Q: The target is a bacterial cephalosporin hydroxylase: MIQCGALNYTYRGVPMIKNPFDFALYPMLIWSVKPRTLIEIGSKEGGSALWFADLMQSFGIDGHVYSVDIVRVTEYAHDRVTFIEGDGRNLGATFSADFLRNVPRPLLVIEDADQEYETSIAVLRFFRDHLRNGEYHVVEDGIISDLTQAPNCNSGPHRAIKEFLHAYPGEYEIDADYCDLFGYNATWCSNGFLRRVSEA

The starting minibinder is: GEIVAGGYTREFVEAQIKEYQALDDQAYKITADLEKKGIDQNDPEVVNKYKKADRIEDFANYKIRQFKKLLRR

Computed backbone of the complex, before any changes:
Amino acid sequence: MIQCGALNYTYRGVPMIKNPFDFALYPMLIWSVKPRTLIEIGSKEGGSALWFADLMQSFGIDGHVYSVDIVRVTEYAHDRVTFIEGDGRNLGATFSADFLRNVPRPLLVIEDADQEYETSIAVLRFFRDHLRNGEYHVVEDGIISDLTQAPNCNSGPHRAIKEFLHAYPGEYEIDADYCDLFGYNATWCSNGFLRRVSEA
Amino acid sequence: GEIVAGGYTREFVEAQIKEYQALDDQAYKITADLEKKGIDQNDPEVVNKYKKADRIEDFANYKIRQFKKLLRR
Repeated sequence: MIQCGALNYTYRGVPMIKNPFDFALYPMLIWSVKPRTLIEIGSKEGGSALWFADLMQSFGIDGHVYSVDIVRVTEYAHDRVTFIEGDGRNLGATFSADFLRNVPRPLLVIEDADQEYETSIAVLRFFRDHLRNGEYHVVEDGIISDLTQAPNCNSGPHRAIKEFLHAYPGEYEIDADYCDLFGYNATWCSNGFLRRVSEA
Repeated sequence: GEIVAGGYTREFVEAQIKEYQALDDQAYKITADLEKKGIDQNDPEVVNKYKKADRIEDFANYKIRQFKKLLRR
């Protein structure tokens, strides 16, 4: 039952569901990218937003986390976190183009909303207009297709990544330094560490 | 020609990327066609065809990114 620990983990007393490899990968990514702005789509209880903000702060990164969910987190506060009510399938209603143009860079986008294809593809397409070369879009839960015998969530984030990369060839690369560090498909973010390599 | 990481020529590595890209393209056509038609979860022949092609596509992309790493160094 490899997932038992991941389903019971808490950060600062707040639930945070991630596998152990992802706990190692995110600090590596954040240290390397040094994001001044991190946008998370899918706050759940808020644990990961707090964790990312604490990591950035401890690494000396003067950055801020915006964490979006259809149910806004109100129980917890952090000076470097803003929790926002929003819909991953309609992020233009949440973030204006002017806001995204003017956020401090680098920008890091992490999507962990609902494991649905429709959400992941919408978030990918939205941030395609805003990410610059060298910035990352992380799509979580691509492993869902590998953990089950039958397709679920309309083939979920795994399908969204494949269709997106085929629709926009040459704009992003799947970054092997993160996706494959612990072995083929060890991370739950299967194929999901996407680096922008050519802007639209 | 130029020797890249792993002791391969650049030409060999680029040829491998092209071969796996063609494999990925072939597998993607199968998965995309089945997704466009709608995948009947109760038809094991369709589900197995999808899963097989999806695994081939994933493996091809894995090989492509491993070979691309050799060209960066």

A: All structures and outcomes here are computed predictions, not laboratory measurements.

Q: The binder's Glu35, in helix 1, forms a salt bridge with the target's Arg159 but lies near its Glu163. Is the E35N variant predicted to bind more strongly?

A: Yes, and it becomes the current lead. Asn35 still rests against Arg159 and adds a hydrogen bond to the target's Ser155. A neutral amide probably suits this spot because it escapes repulsion from Glu163.

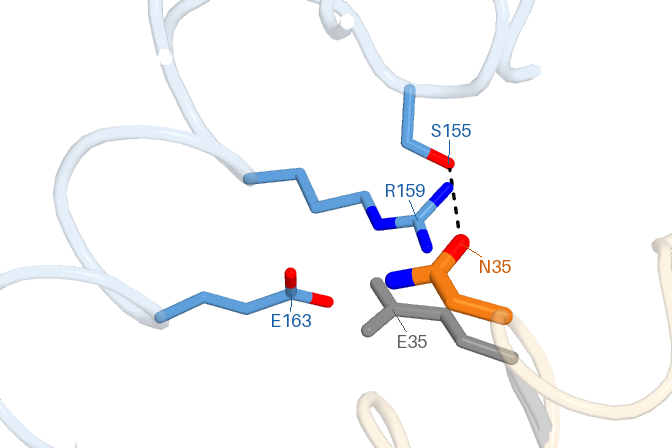
E35N beside the target's Ser155, Arg159 and Glu163, with the old side chain gray, the new one orange and target residues blue. Here and below, any dashes link polar atoms that lie close in one sampled model; the description keeps to bonds found in a majority of the models.

Q: Next, N35H comes with D54L, Y62G and R65H in helix 2. On the target, Asp54 bonds to His158 and Lys162, Tyr62 covers Asp180 and Tyr184, and Arg65 bonds to Asp180 and Asn191. Tell me if these compromise binding.

A: Yes, predicted binding is severely compromised, and no reliable complex emerges. Losing two salt bridges and an aromatic ring could explain it, but no mutation can be singled out.

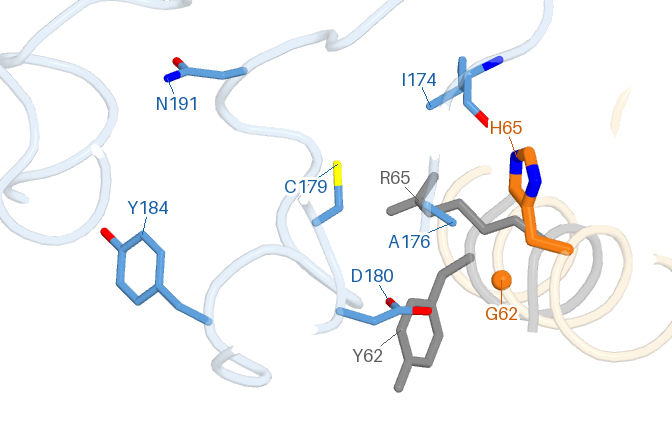
R65H and Y62G near the target's Ile174, Ala176, Asp180, Tyr184 and Asn191.

Q: The binder's Tyr28 lies against the target's Lys162, Glu163 and His166, while its Tyr50 hydrogen-bonds to the target's Ser155. Assuming a Y28R, Y50N variant were built, would it beat the current lead?

A: Probably not; it is predicted to fall far short, with no dependable placement. Arginine might be repelled by Lys162, and asparagine may be too short to replace tyrosine.

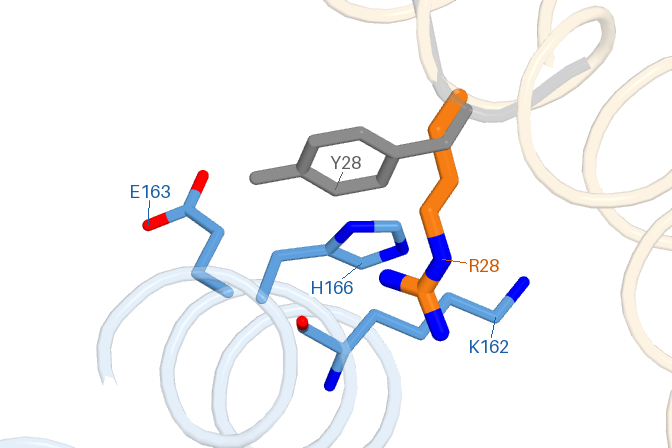
Y28R laid onto the earlier design's pose, with the target's Lys162, Glu163 and His166.

Q: The binder's loop residue Gln41 hydrogen-bonds to the target's Pro151 backbone. Asp58, in helix 2, bonds to the target's His158, Lys162 and Asn191, near its Asp146. Explain whether Q41K with D58N gains or loses affinity.

A: Neither; predicted affinity is about the same, and the lead stays. Lys41 still touches Pro151, and Asn58 keeps only the Asn191 bond. Relief from repulsion by Asp146 may offset the lost bonds.

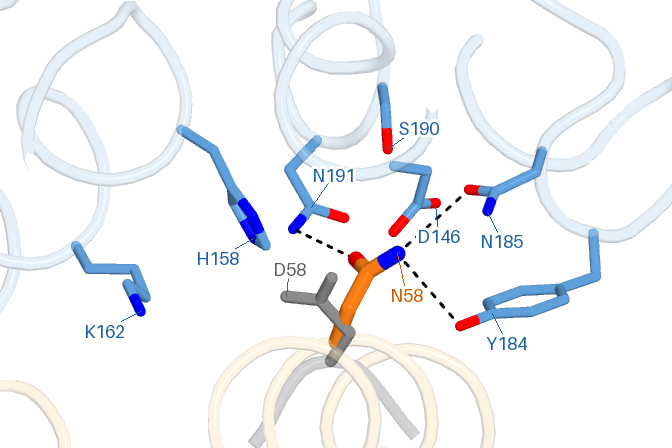
D58N among the target's Asp146, His158, Lys162 and Asn191.

Q: Now take D54K, R55Q, E57M and N61S, all in helix 2. Asp54 and Glu57 pair with the target's Lys162, with Asp54 also near its Asp146. Arg55 grazes the target's Tyr184, and Asn61 has no lasting contact. Is this a stronger binder?

A: Yes, much stronger in the predictions, and all four carry forward. Lys54 forms a salt bridge with Asp146 and leans on the target's Ser145 and His158. Met57 lies along Lys162, Gln55 still grazes Tyr184, and Ser61 brushes the target's Lys162, Ile174 and Asn191. Thinning out the binder's clustered acids may help, but the credit belongs to the group.

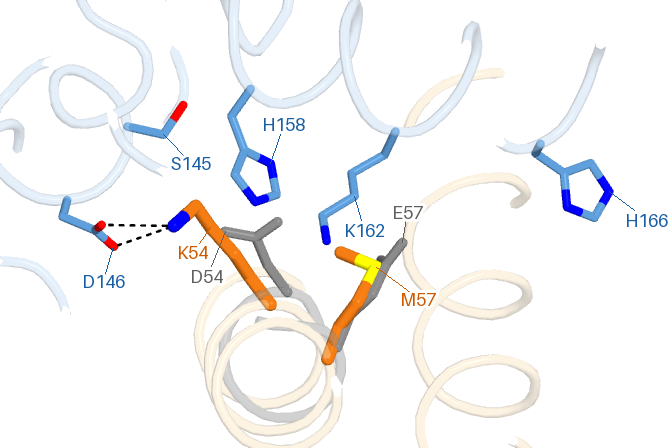
D54K and E57M beside the target's Ser145, Asp146, His158 and Lys162.

Q: The binder's Asn35 contacts the target's Ser155 and Arg159, and its Tyr62 the target's Asp180 and Tyr184. Tell me if N35E with Y62K compromises binding.

A: Yes, predicted binding suffers badly, and the binder finds no convincing position. The starting design docked with Glu35, so losing the Tyr62 ring is a plausible contributor.

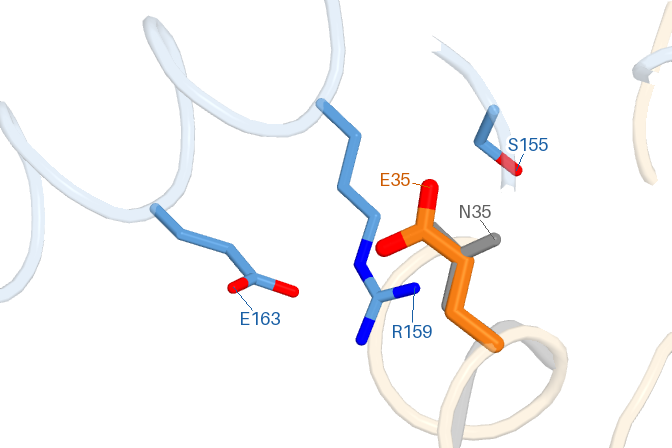
N35E laid onto the earlier design's pose, with the target's Ser155, Arg159 and Glu163.

Q: Would N35D alone, replacing that same amide beside the target's Ser155 and Arg159, beat the current lead?

A: Probably not; it is predicted to fall short. Asp35 keeps both contacts and adds a salt bridge to Arg159, but puts negative charge near the target's Glu163 again. The target's Lys162 also switches partners, from the binder's Asp58 to its Asp24. As with glutamate, repulsion seems to outweigh the bridge.

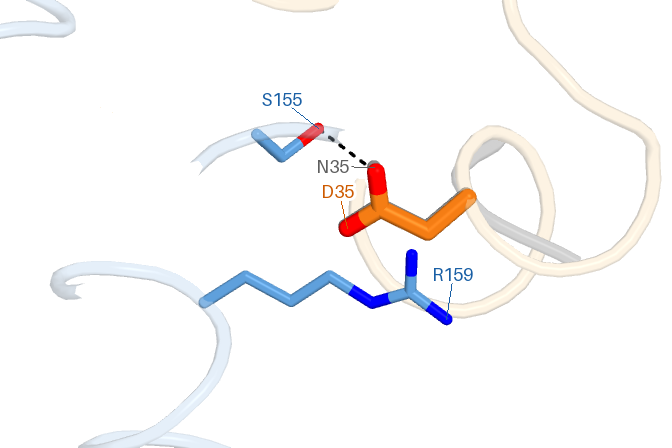
N35D with the target's Ser155 and Arg159.

Q: Explain whether N35D gains or loses affinity when joined by V47F, at a helix 2 position with no stable target contact.

A: The pair loses predicted affinity against the current lead. Asp35 behaves as before, and Phe47 finds no steady partner, which is presumably why it offers no rescue.

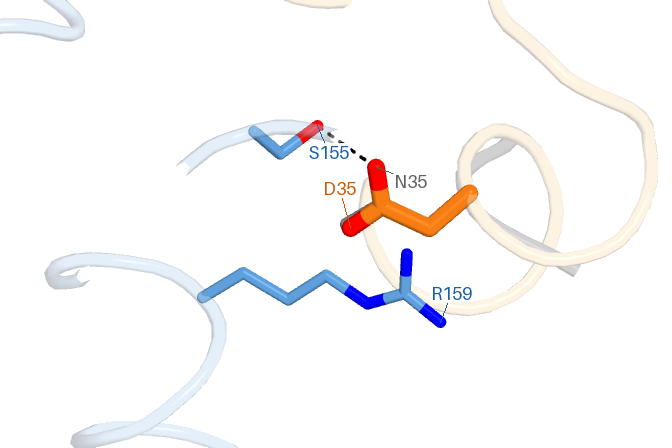
N35D from the paired variant, with the target's Ser155 and Arg159.

Q: The binder's Tyr50 now only skims the target's Ser155. Its Arg65 lies over the target's Ile174 and Ala176 and bonds to Asp180 and Asn191. Is Y50N with R65E a stronger binder?

A: No, it is predicted to be far weaker, with no trustworthy docking. Glutamate facing Asp180 would turn attraction into repulsion, though Y50N may contribute too.

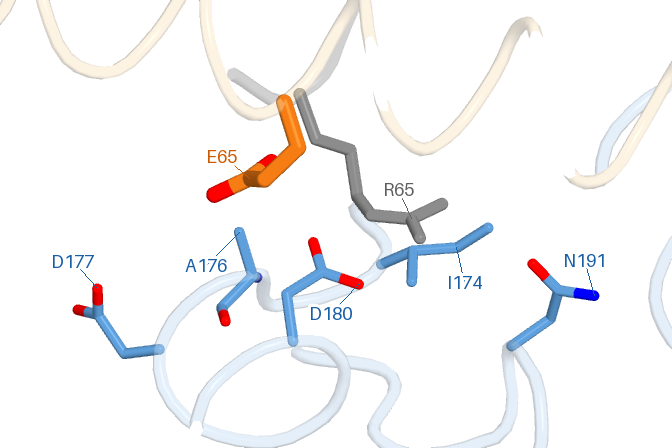
R65E laid onto the earlier design's pose, near the target's Ile174, Ala176, Asp180 and Asn191.

Q: Y50R and R65M alter those same positions, alongside F59A and K69E. Phe59 makes a backbone hydrogen bond with the target's Tyr184, and Lys69 touches the target's Ala176. Tell me if this set compromises binding.

A: Yes, heavily, according to the predictions, which settle on no binding mode. Methionine cannot replace arginine's salt bridge, and Glu69 would approach the target's Asp177. Both plausibly disfavor this acidic patch.

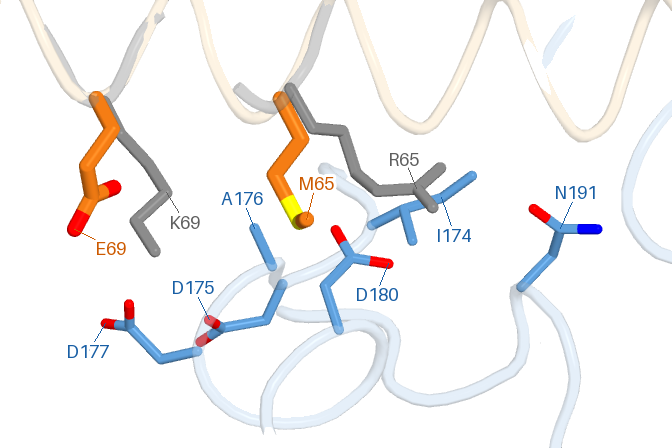
R65M and K69E laid onto the earlier design's pose, near the target's Ala176, Asp177 and Asp180.

Q: The binder's Tyr62 covers the target's Asp180 and Tyr184, and its Gln66 hydrogen-bonds to that aspartate. If built, would Y62R with Q66M outdo the current lead?

A: Probably not; it is expected to fall far short. Arg62 touches only Tyr184, and Met66 has no lasting contact. Both positions let go of Asp180, a likely cost, and even the new positive charge fails to pair with it.

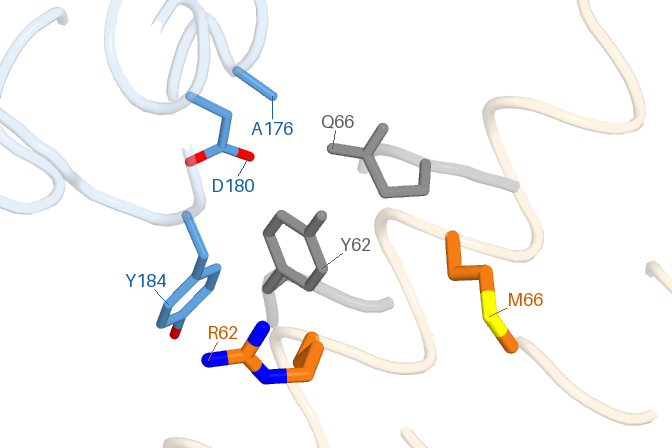
Y62R and Q66M beside the target's Ala176, Asp180 and Tyr184.

Q: Explain whether D58S gains or loses affinity, given that the binder's Asp58 bonds to the target's His158, Lys162 and Asn191.

A: It loses a great deal of predicted affinity. Ser58 merely brushes the target's Tyr184 and Asn185, and salt bridges gained elsewhere do not compensate. Since asparagine was tolerated in an earlier pair, reaching Asn191 may matter more than charge.

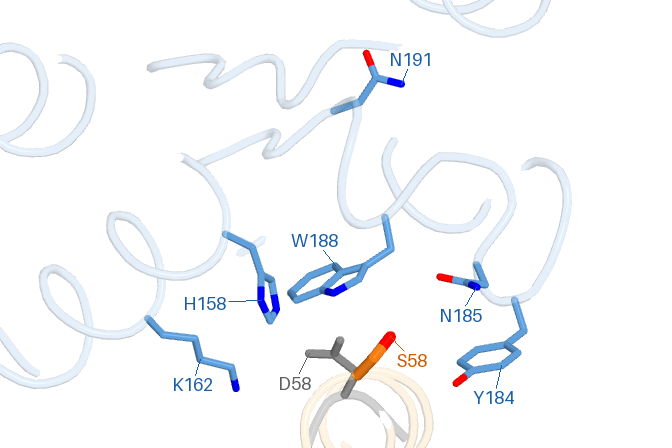
D58S near the target's His158, Lys162, Tyr184, Asn185 and Asn191.

Q: D58E changes that same aspartate, together with I39L, F59H and S61R. On the target, the loop's Ile39 touches Pro151, Phe59 bonds to Tyr184, and Ser61 skims Lys162, Ile174 and Asn191. Is this variant a stronger binder?

A: No, it is far weaker in the predictions, without a credible complex. Longer side chains at 58 and 61 might crowd the area around Asn191, but the cause is unresolved.

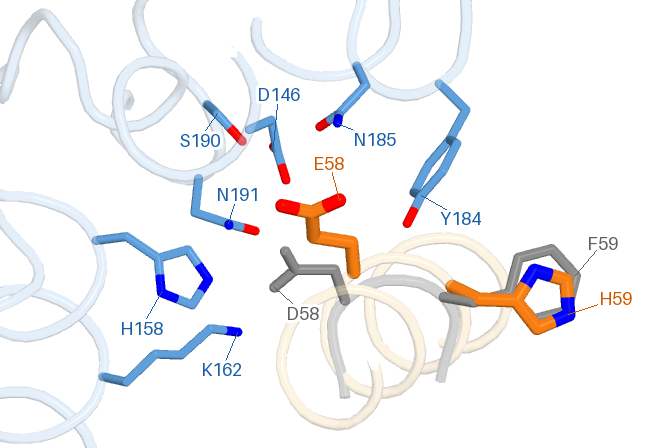
D58E and F59H laid onto the earlier design's pose, near the target's His158, Lys162, Tyr184 and Asn191.

Q: The binder's Lys54 pairs with the target's Asp146, and its Phe59 has that backbone bond with the target's Tyr184. Tell me if K54D with F59D compromises binding.

A: It doesn't; predicted binding strengthens, making this the current lead. Asp54 regains its salt bridge to the target's Lys162, and Asp59 hydrogen-bonds to Tyr184. The binder shifts, bringing its Asn35 to the target's Asn154 and its Ile39 to the target's Cys153. Improved designs have now carried either charge at 54, so the best choice probably depends on neighbors and pose.

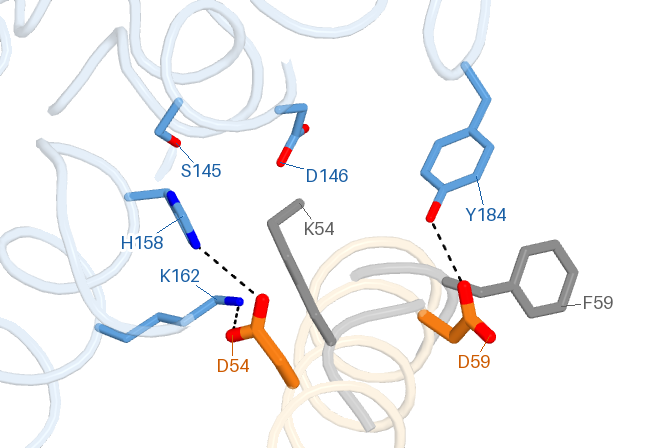
K54D and F59D with the target's Asp146, His158, Lys162 and Tyr184.

Q: Consider Y28F, Y50F, K51E and Q55N. On the target, Tyr28 meets Glu163 and His166, Tyr50 meets Cys153 and Asn154, Lys51 touches Cys153, and Gln55 grazes Tyr184. Would this variant beat the current lead?

A: Probably not; it is predicted to fall short. Both phenylalanines keep the tyrosines' contacts, but Glu51 hardly reaches Cys153 and Asn55 loses touch. The binder's Ile39 and Gln41 also lose contacts with the target's Asn152–Asn154 loop, and that looser grip may explain the decline.

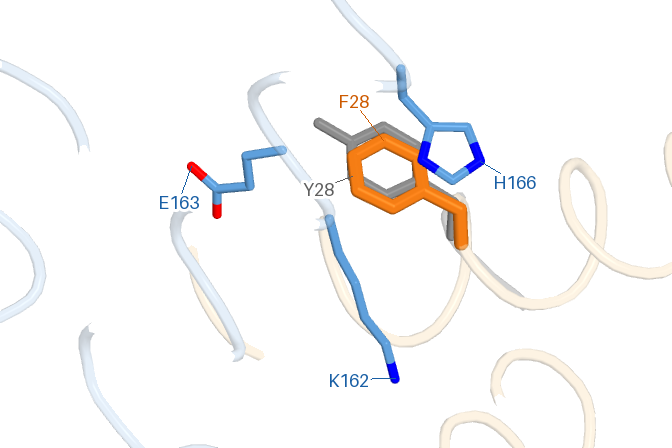
Y28F beside the target's Lys162, Glu163 and His166.

Q: Which design is best overall?

A: The K54D, F59D variant, predicted to bind far better than the start. With Asp54 restored, it differs by E35N, R55Q, E57M, F59D and N61S: GEIVAGGYTREFVEAQIKEYQALDDQAYKITADLNKKGIDQNDPEVVNKYKKADQIMDDASYKIRQFKKLLRR

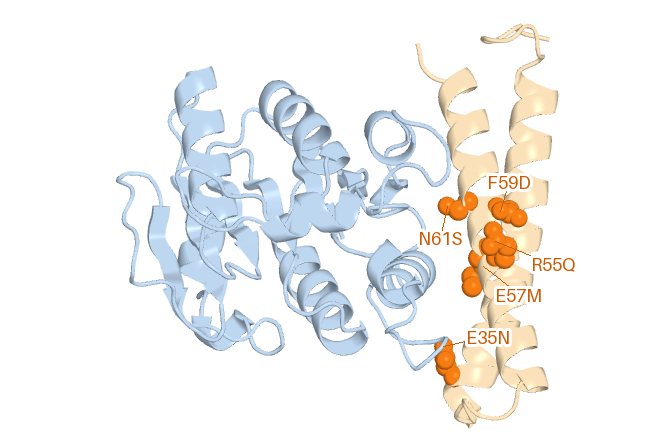
The final complex, with the target pale blue, the binder pale orange and side chains differing from the start as orange spheres.

Q: What does this target want from a binder?

A: The predictions favor a neutral amide at binder position 35, beside the target's Arg159, and a side chain at 58, such as aspartate, that reaches the target's Asn191. They also favor keeping an aromatic ring at 62, arginine at 65 and a hydrogen-bond donor at 66 around the target's Asp180, although these were only changed in combinations.

In the best design, the binder's Asp54, Met57 and Asp58 surround the target's Lys162, and its Asp59 bonds to the target's Tyr184. Its Tyr28 rests against the target's His166, while its Ile39, Gln41, Tyr50 and Lys51 hold the loop around the target's Cys153.

The predictions disfavor acids at 35, serine at 58, and combinations that strip the rings from 28, 50 or 62 or the positive charge from 65.